User: The target is isopentenyldiphosphate isomerase from Actinomycetes.

Target sequence: MGELVERVDEQDHVVAVVDRGEAIRERWMHRVATIVCRDGDGRILVHRRPDDVSRFPGQFNWMLGGAVDVGESYEEAAVRELAEELGVHADPRFVLKFLCDGVISPYWLGLHEVVITVPVQPDPKEVAWFDWLTEPELEEIVRRSEFVPDAREAFDRYRALGAPSHPFG

Starting minibinder: SLERLQRLAREEFPDAWPRIRAEAEAAGARPGFSPEEAEEAKRISVFRSAVRLYRQRGRPKEARALLRGYR

In silico complex, binder last:
Amino acid sequence: MGELVERVDEQDHVVAVVDRGEAIRERWMHRVATIVCRDGDGRILVHRRPDDVSRFPGQFNWMLGGAVDVGESYEEAAVRELAEELGVHADPRFVLKFLCDGVISPYWLGLHEVVITVPVQPDPKEVAWFDWLTEPELEEIVRRSEFVPDAREAFDRYRALGAPSHPFG
Amino acid sequence: SLERLQRLAREEFPDAWPRIRAEAEAAGARPGFSPEEAEEAKRISVFRSAVRLYRQRGRPKEARALLRGYR
Repeated sequence: MGELVERVDEQDHVVAVVDRGEAIRERWMHRVATIVCRDGDGRILVHRRPDDVSRFPGQFNWMLGGAVDVGESYEEAAVRELAEELGVHADPRFVLKFLCDGVISPYWLGLHEVVITVPVQPDPKEVAWFDWLTEPELEEIVRRSEFVPDAREAFDRYRALGAPSHPFG
Repeated sequence: SLERLQRLAREEFPDAWPRIRAEAEAAGARPGFSPEEAEEAKRISVFRSAVRLYRQRGRPKEARALLRGYR
């Protein structure tokens, strides 16, 4: 039996505990927690996925994250994923949540943010490359075809939240 | 079963049991649930709580065992 995840409805209420592989095949909604990692100067950690992964190989993402485990809140999952993928122990702050109509399957995405002032130890199974980019530098690469589409959607929503007077972006 | 999970949670987490029970009752009270759906929602709620508490209290082996035995 594979990994279990919580199946949720369109209001993000838990309706079942199911096999993750089955949830993906059946396109059942589940939960994903993500983290935008900033340094002390406000730069954002941007990474490239390994070439040998099954989903979005070699593509850039401005967030770290993963599926929320059974019994976790989004925030708890963000803490765990940060530790697993970067070796960092911190408490990311919730920013926004939305239903992502993702390329592979729909899911609820809970985006969090954290400032990291200690060295990172990226897991090479999750991170093939990384750098700390300014927001203008990130803006440049977010338009490239090698950027994860779901991450681009999240980026657009994040920027809209922080840009109170941008009717024509 | 729901009874078995409730007994487990009460015995393993007696300090948290009132909250676990309250959350399970709320989960089962969603409008439009059949009796079977309400019981399943309660079961899921107690199961999730037990997994979370085992992890939070440094008992990850028990959390994994509970997950392996689910369904």

Expert: Every structure and binding outcome discussed here is computed rather than measured.

User: What happens with Ile44Leu/Arg52Tyr/Arg55Gln in the binder's third helix?

Expert: This mutant is predicted to bind worse, so the starting design remains the baseline. Originally, Ile44 rests against target Ala16, Arg52 lies against target Gly71, and Arg55 hydrogen-bonds to the backbone of target Val70. The mutant cannot be placed reliably on the target, and no single replacement can be blamed.

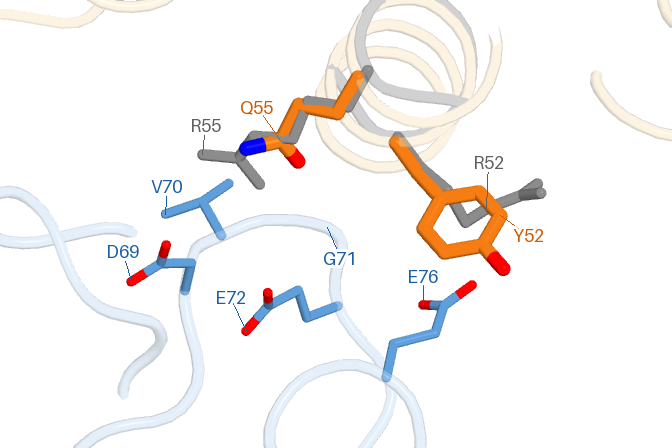
Arg55Gln and Arg52Tyr are overlaid on the baseline pose near target Asp69, Val70, Gly71, Glu72 and Glu76, with old side chains gray, new ones orange and target residues blue. The close-ups each come from a single predicted structure, whose polar contacts are dashed; the text follows the consensus of the predictions, so the two can differ.

User: What about Arg55Gln/Tyr70Val?

Expert: Predicted affinity is lower. In the baseline, Tyr70 on the binder's fourth helix covers target Leu4 and Val17. Valine may be too short to span that hydrophobic pair, while glutamine may miss the backbone hydrogen bond of Arg55. Both ideas are inferences, since the mutant's position is uncertain.

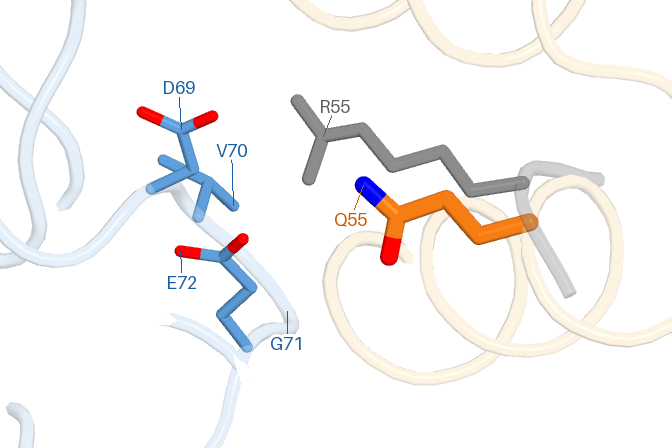
Arg55Gln is shown with target Asp69, Val70, Gly71 and Glu72.

User: And Arg55Gly alone?

Expert: It is predicted to impair binding, and no dependable arrangement emerges. Glycine removes the side chain that reaches the backbone of target Val70, along with a positive charge near target Asp69 and Glu72. It also tends to destabilize helices, so the cost could involve both contact and folding.

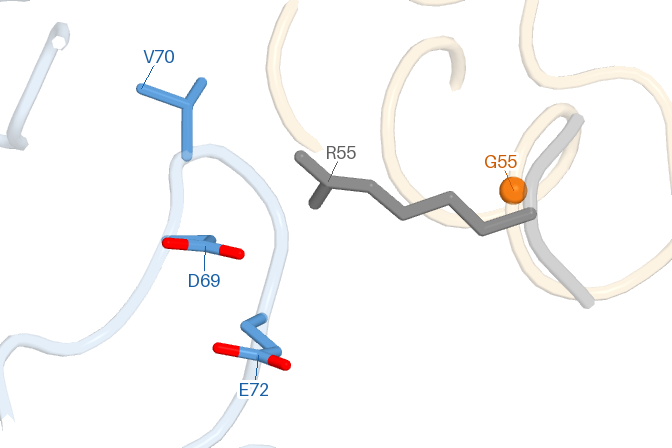
Arg55Gly appears beside target Asp69, Val70 and Glu72.

User: How does Val51Ala/Tyr70Gln fare?

Expert: The modelled interface deteriorates, leaving the binder's placement unresolved. Val51, in helix 3, only grazes target Val70, whereas binder Tyr70 sits against target Leu4 and Val17. A polar glutamine probably suits that greasy patch poorly, although its effect cannot be separated from the alanine's.

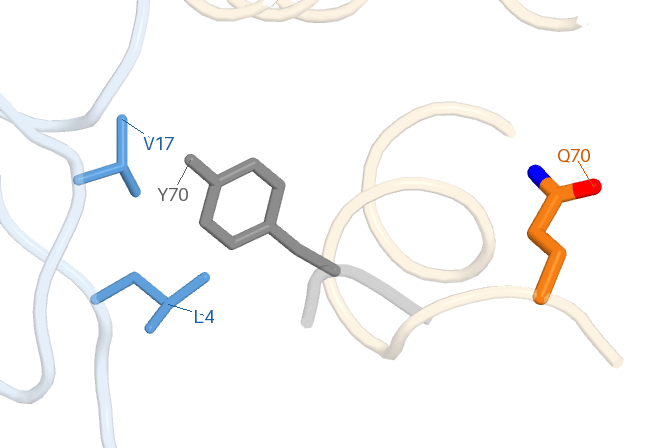
Tyr70Gln is overlaid on the baseline pose beside target Leu4 and Val17.

User: What does Gln56Asn do?

Expert: Predicted affinity is about the same, and the baseline stays. Both amides hydrogen-bond to target Glu76 from helix 3, so this contact apparently tolerates a side chain one carbon shorter.

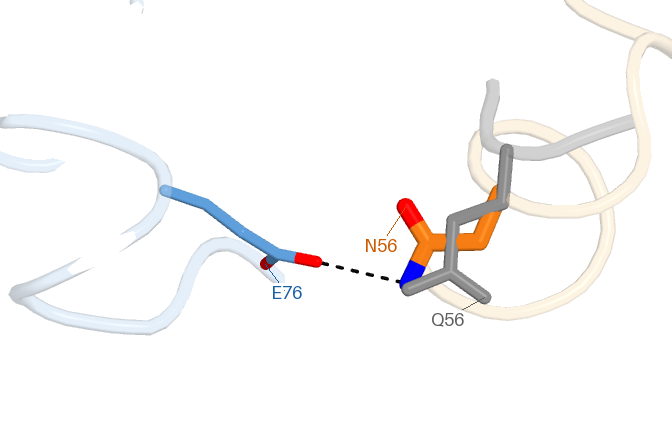
Gln56Asn is shown with target Glu76.

User: And Arg30Gly/Phe47Leu?

Expert: Predicted binding hardly changes, and the pair is not kept. Glycine gives up the salt bridge from loop residue Arg30 to target Asp9, and its contact with target His13. In helix 3, Phe47 touches target Val17 and Val70, while leucine retains only Val17.

Elsewhere, binder Arg52 gains a hydrogen bond to the backbone of target Gly71, while binder Gln56 and Tyr70 lose target Glu76 and Leu4, respectively. The Arg30 contacts seem dispensable here, unless another change compensates.

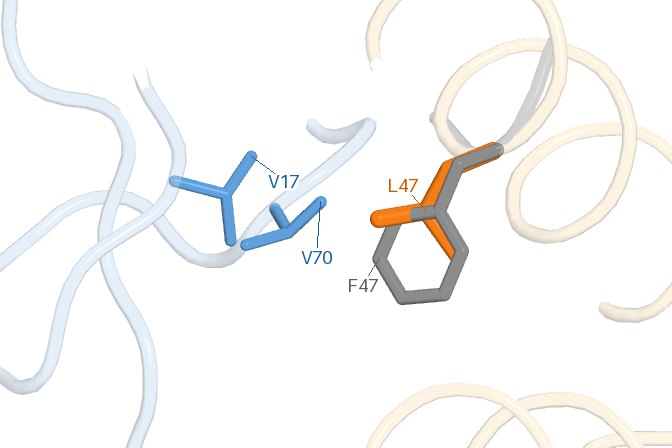
Phe47Leu appears with target Val17 and Val70.

User: What comes of Phe47Leu/Arg48Pro/Val51Ile?

Expert: The combination is predicted to diminish binding, and its contacts cannot be assigned with confidence. All three positions lie in helix 3, where Arg48 forms a salt bridge with target Glu6 and leans on target Val14. Proline removes the charge and disrupts helical hydrogen bonding, making it a likelier cause than the two hydrophobic swaps, though it is not isolated.

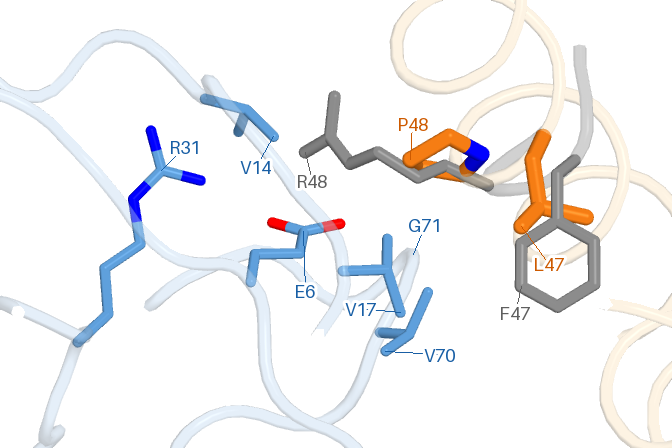
Arg48Pro and Phe47Leu are shown with target Glu6, Val14, Val17, Arg31, Val70 and Gly71.

User: How about Arg55Tyr/Leu67Met?

Expert: This mutant is predicted to bind worse and has no trustworthy bound position. Both original residues engage target Val70, Arg55 through a backbone hydrogen bond and Leu67 through packing from helix 4. Methionine stays hydrophobic, but a rigid, neutral tyrosine may be unable to do arginine's job.

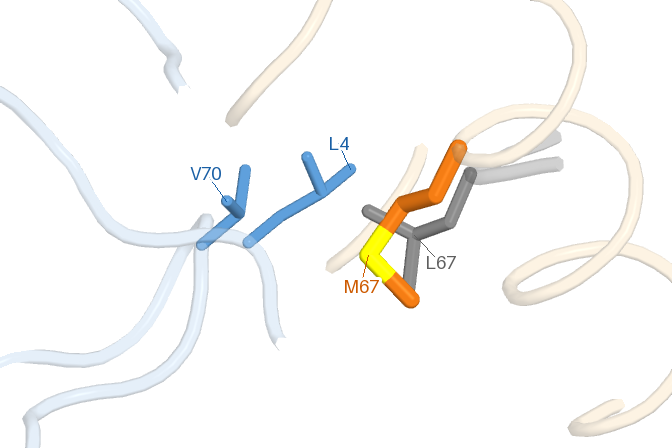
Leu67Met appears beside target Leu4 and Val70.

User: What about Glu25Leu/Ala50Leu/Gln56Lys?

Expert: Predicted affinity holds level, so the baseline is unchanged. Binder positions 25, in helix 2, and 50, in helix 3, make no lasting target contact before or after. Lys56 only brushes target Glu76, where glutamine made a hydrogen bond. Placing opposite charges near each other does not guarantee a salt bridge.

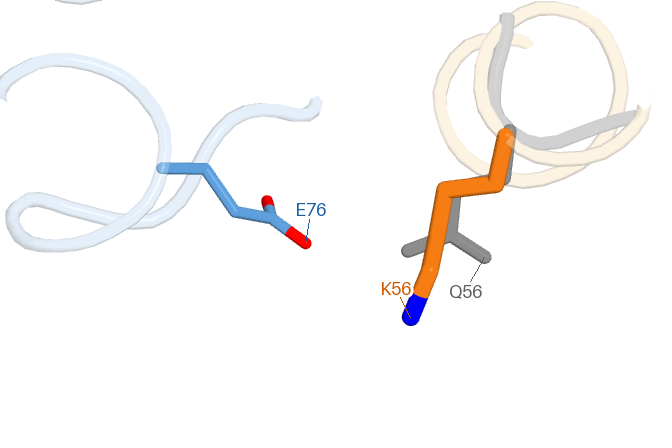
Gln56Lys is shown with target Glu76.

User: And Ile44Met/Arg48Met/Tyr70Leu?

Expert: Predicted affinity is lower, with no clear docking arrangement. Met48 cannot reproduce the salt bridge to target Glu6, Leu70 offers less surface to target Leu4 and Val17, and Met44 brings a longer chain to the position facing target Ala16. Any of these could contribute.

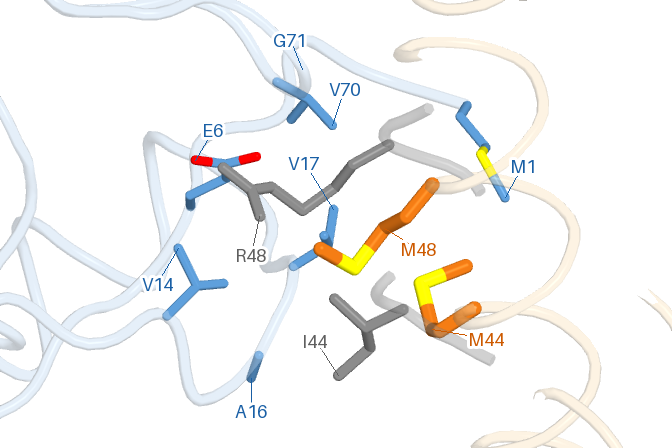
Arg48Met and Ile44Met appear with target Met1, Glu6, Val14, Ala16, Val17, Val70 and Gly71.

User: What does Ser49Gln/Tyr70Trp do?

Expert: It is predicted to improve binding and becomes the baseline. Trp70 keeps the packing against target Leu4 and Val17 and adds a hydrogen bond to the Val17 backbone, something its indole NH can donate. Binder Arg52 also gains a salt bridge with target Glu76. Position 49, in helix 3, has no persistent target contact in either form, so tryptophan is the more plausible contributor, but an indirect effect of glutamine remains possible.

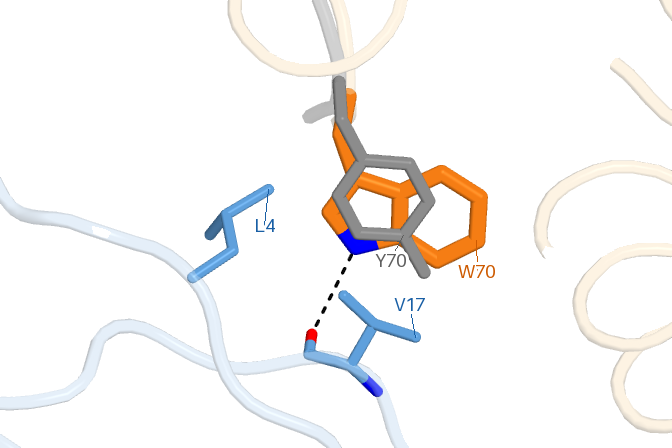
Tyr70Trp is shown with target Leu4 and Val17.

User: How does Ile44Ala fare?

Expert: Predicted affinity is far higher, and this mutant is the new baseline. In the preceding design, Ile44 only skims the target strand from Val14 to Val17, whereas alanine settles against Ala16. Binder Phe33 now meets target Val15, binder Glu40 meets target Ala16, and binder Arg30 hydrogen-bonds to the backbone of target Val14. Binder Leu67 loses its contact with target Leu4.

The likely explanation is that a smaller side chain lets helix 3 and the nearby loop approach the strand more closely. Alanine's strong preference for helices may help too.

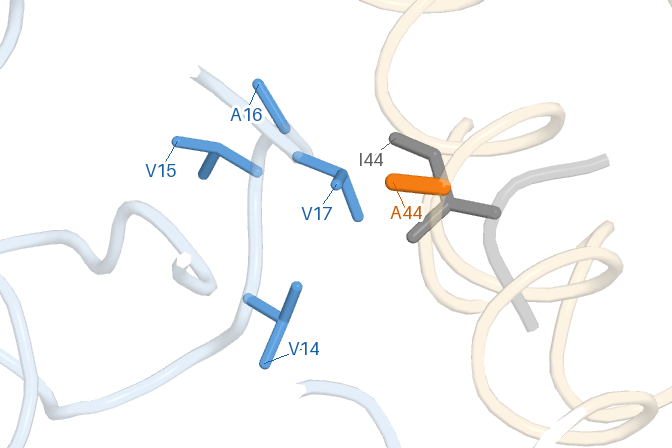
Ile44Ala appears with target Val14, Val15, Ala16 and Val17.

User: What about Ala41Met/Phe47Trp?

Expert: The modelled interface deteriorates sharply, so neither is kept. In helix 3, Met41 touches target Val15 as alanine did, but binder Phe33 loses that contact. Trp47 lies on target Leu4 and Val17 instead of Val17 and Val70, and binder Trp70 loses both its Leu4 packing and its hydrogen bond to Val17.

Binder Arg30 gains a hydrogen bond to target His13, and binder Leu67 regains Leu4, evidently without making up the difference. The larger side chains may be displacing their neighbors.

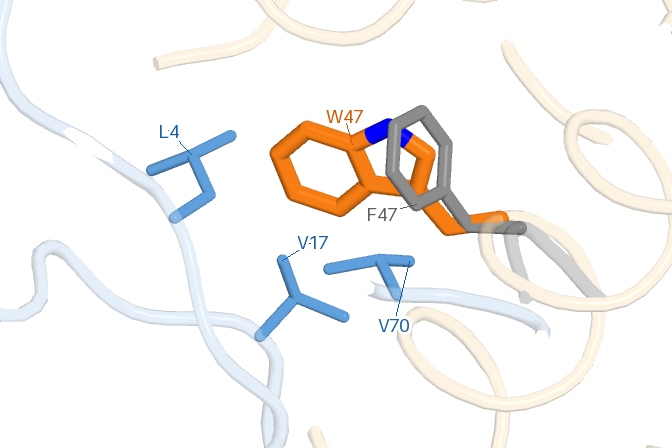
Phe47Trp is shown with target Leu4, Val17 and Val70.

User: And Gln6Glu/Phe47Leu/Trp70Tyr?

Expert: Together they are predicted to boost binding, and all three enter the baseline. Leu47 keeps both target Val17 and Val70. The restored Tyr70 covers target Leu4 and Val17 without tryptophan's hydrogen bond. Binder Leu67 picks up target Leu4, binder Val51 loses target Val70, and binder position 6, in helix 1, stays out of steady contact.

These contacts do not clearly explain the gain, though they suggest the tryptophan hydrogen bond is not essential.

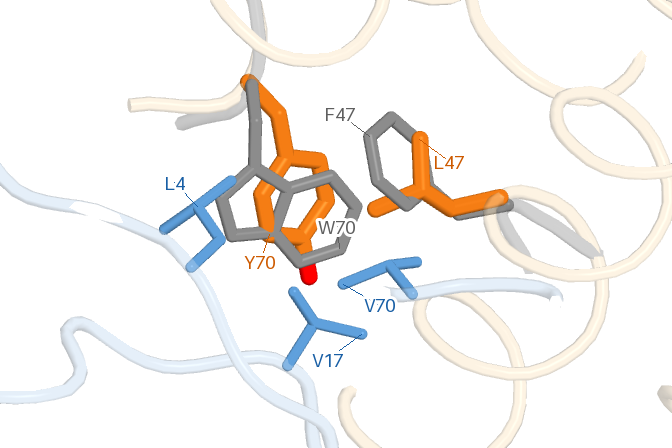
Trp70Tyr and Phe47Leu appear with target Leu4, Val17 and Val70.

User: What happens with Arg71Gln at the binder's C-terminus?

Expert: Predicted binding is essentially unchanged, and arginine stays. It hydrogen-bonds to the backbone of target Gly2 and touches target Leu4. Glutamine keeps Leu4 and trades the hydrogen bond for contact with target Met1, apparently an even exchange.

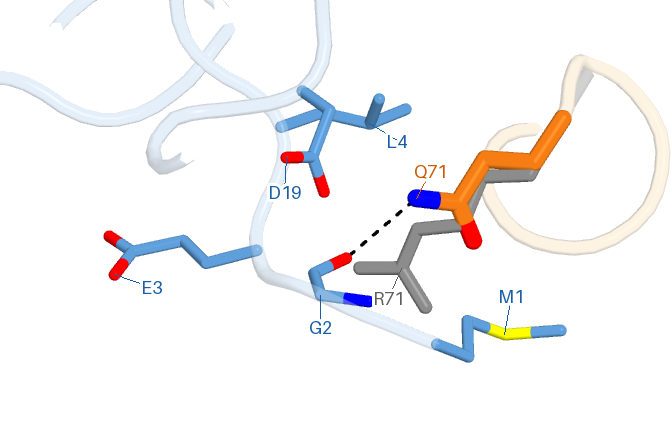
Arg71Gln is shown with target Met1, Gly2, Glu3, Leu4 and Asp19.

User: How about Arg52Gln/Arg68Asn/Tyr70Met?

Expert: This mutant is predicted to bind worse and is set aside. Gln52 still lies against target Gly71 but lacks arginine's hydrogen bond to that backbone and its salt bridge with target Glu76. In helix 4, Asn68 loses the contact with target Met1, and Met70 only grazes target Leu4, where tyrosine covered both Leu4 and Val17. Contacts thin at every changed site, so the cost may be shared.

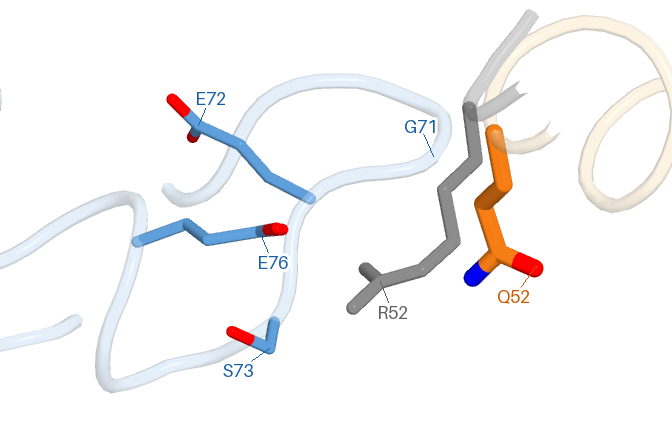
Arg52Gln appears with target Gly71, Glu72, Ser73 and Glu76.

User: What does Ala44Glu do?

Expert: Predicted affinity is far lower, and the binder no longer has a credible placement. Alanine's methyl group fits against target Ala16, in a nonpolar stretch of strand. Glutamate adds both length and a charge that is costly to bury, and either could spoil that close approach.

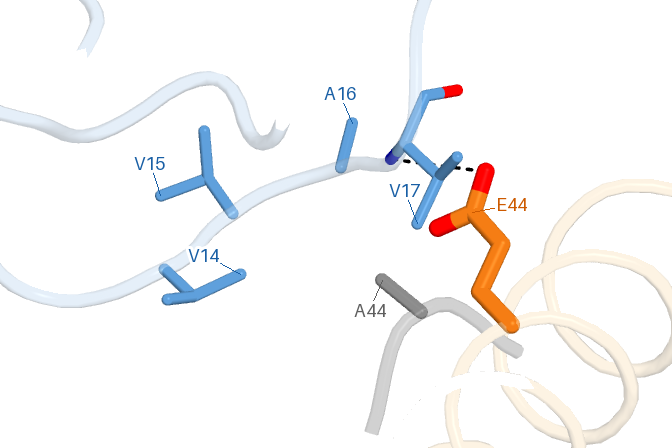
Ala44Glu is shown with target Val14, Val15, Ala16 and Val17.

User: And Arg48His/Arg55Asp?

Expert: The pair is predicted to diminish binding greatly, with the new contacts left uncertain. Histidine is shorter and mostly neutral, so it is unlikely to preserve the salt bridge to target Glu6. Aspartate cannot donate arginine's hydrogen bond to the backbone of target Val70, and it may be repelled by target Asp69 and Glu72.

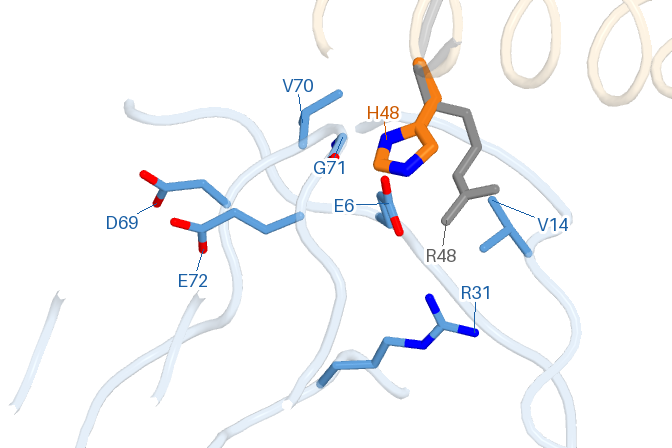
Arg48His is overlaid on the baseline pose near target Glu6, Val14, Arg31, Asp69, Val70, Gly71 and Glu72.

User: What comes of Ala44Leu/Arg55Trp/Arg71Ile?

Expert: This mutant is predicted to bind far worse and yields no convincing complex. Leucine returns bulk to the position facing target Ala16, while the other replacements remove arginines that hydrogen-bond to the backbones of target Val70 and Gly2. Crowding at binder position 44 would fit the earlier results, but it is not tested separately here.

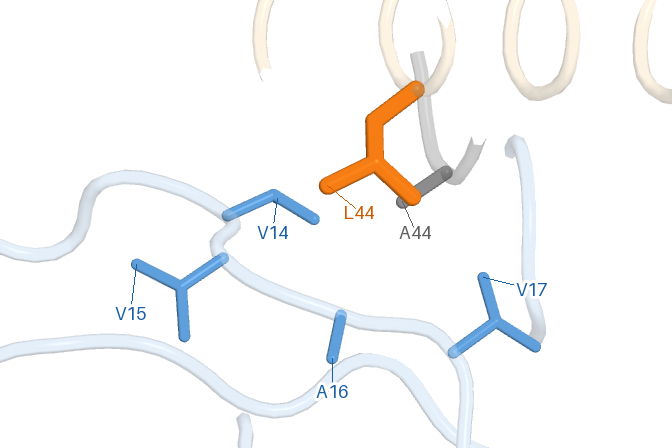
Ala44Leu appears with target Val14, Val15, Ala16 and Val17.

User: Which design is best overall?

Expert: The design carrying Gln6Glu/Ile44Ala/Phe47Leu/Ser49Gln is predicted to bind far better than the start, with a confidently modelled interface.

Final sequence: SLERLERLAREEFPDAWPRIRAEAEAAGARPGFSPEEAEEAKRASVLRQAVRLYRQRGRPKEARALLRGYR

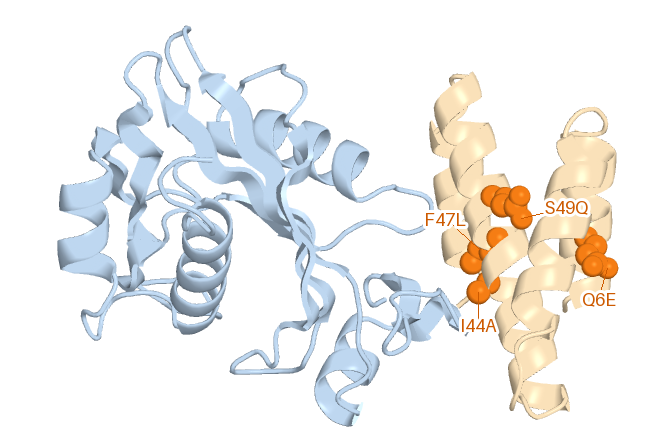
The whole final complex shows the target in pale blue and the binder in pale orange, with side chains that differ from the start as orange spheres.

User: What does this target want from a binder?

Expert: The predictions favor a helix lying close against the target strand from Val14 to Val17. The clearest preference is for a small alanine at binder position 44, facing target Ala16, with binder Phe33, Glu40 and Ala41 packing alongside. The target's hydrophobic Leu4, Val17 and Val70 suit leucine or phenylalanine at binder position 47, leucine at 67, and tyrosine or tryptophan at 70.

Around this patch, the predictions favor arginines that reach acidic side chains and exposed backbone: binder Arg48 to target Glu6, Arg52 to target Gly71 and Glu76, and Arg55 to target Val70. Binder positions 30, 56 and 71 appear more tolerant.

They disfavor bulk or charge at 44, enlarging 41 and 47 together, losing the aromatic ring at 70, and replacing the arginines of helix 3. Of these cautions, only those at 44 and 55 are backed by single replacements; the rest are inferred from combinations.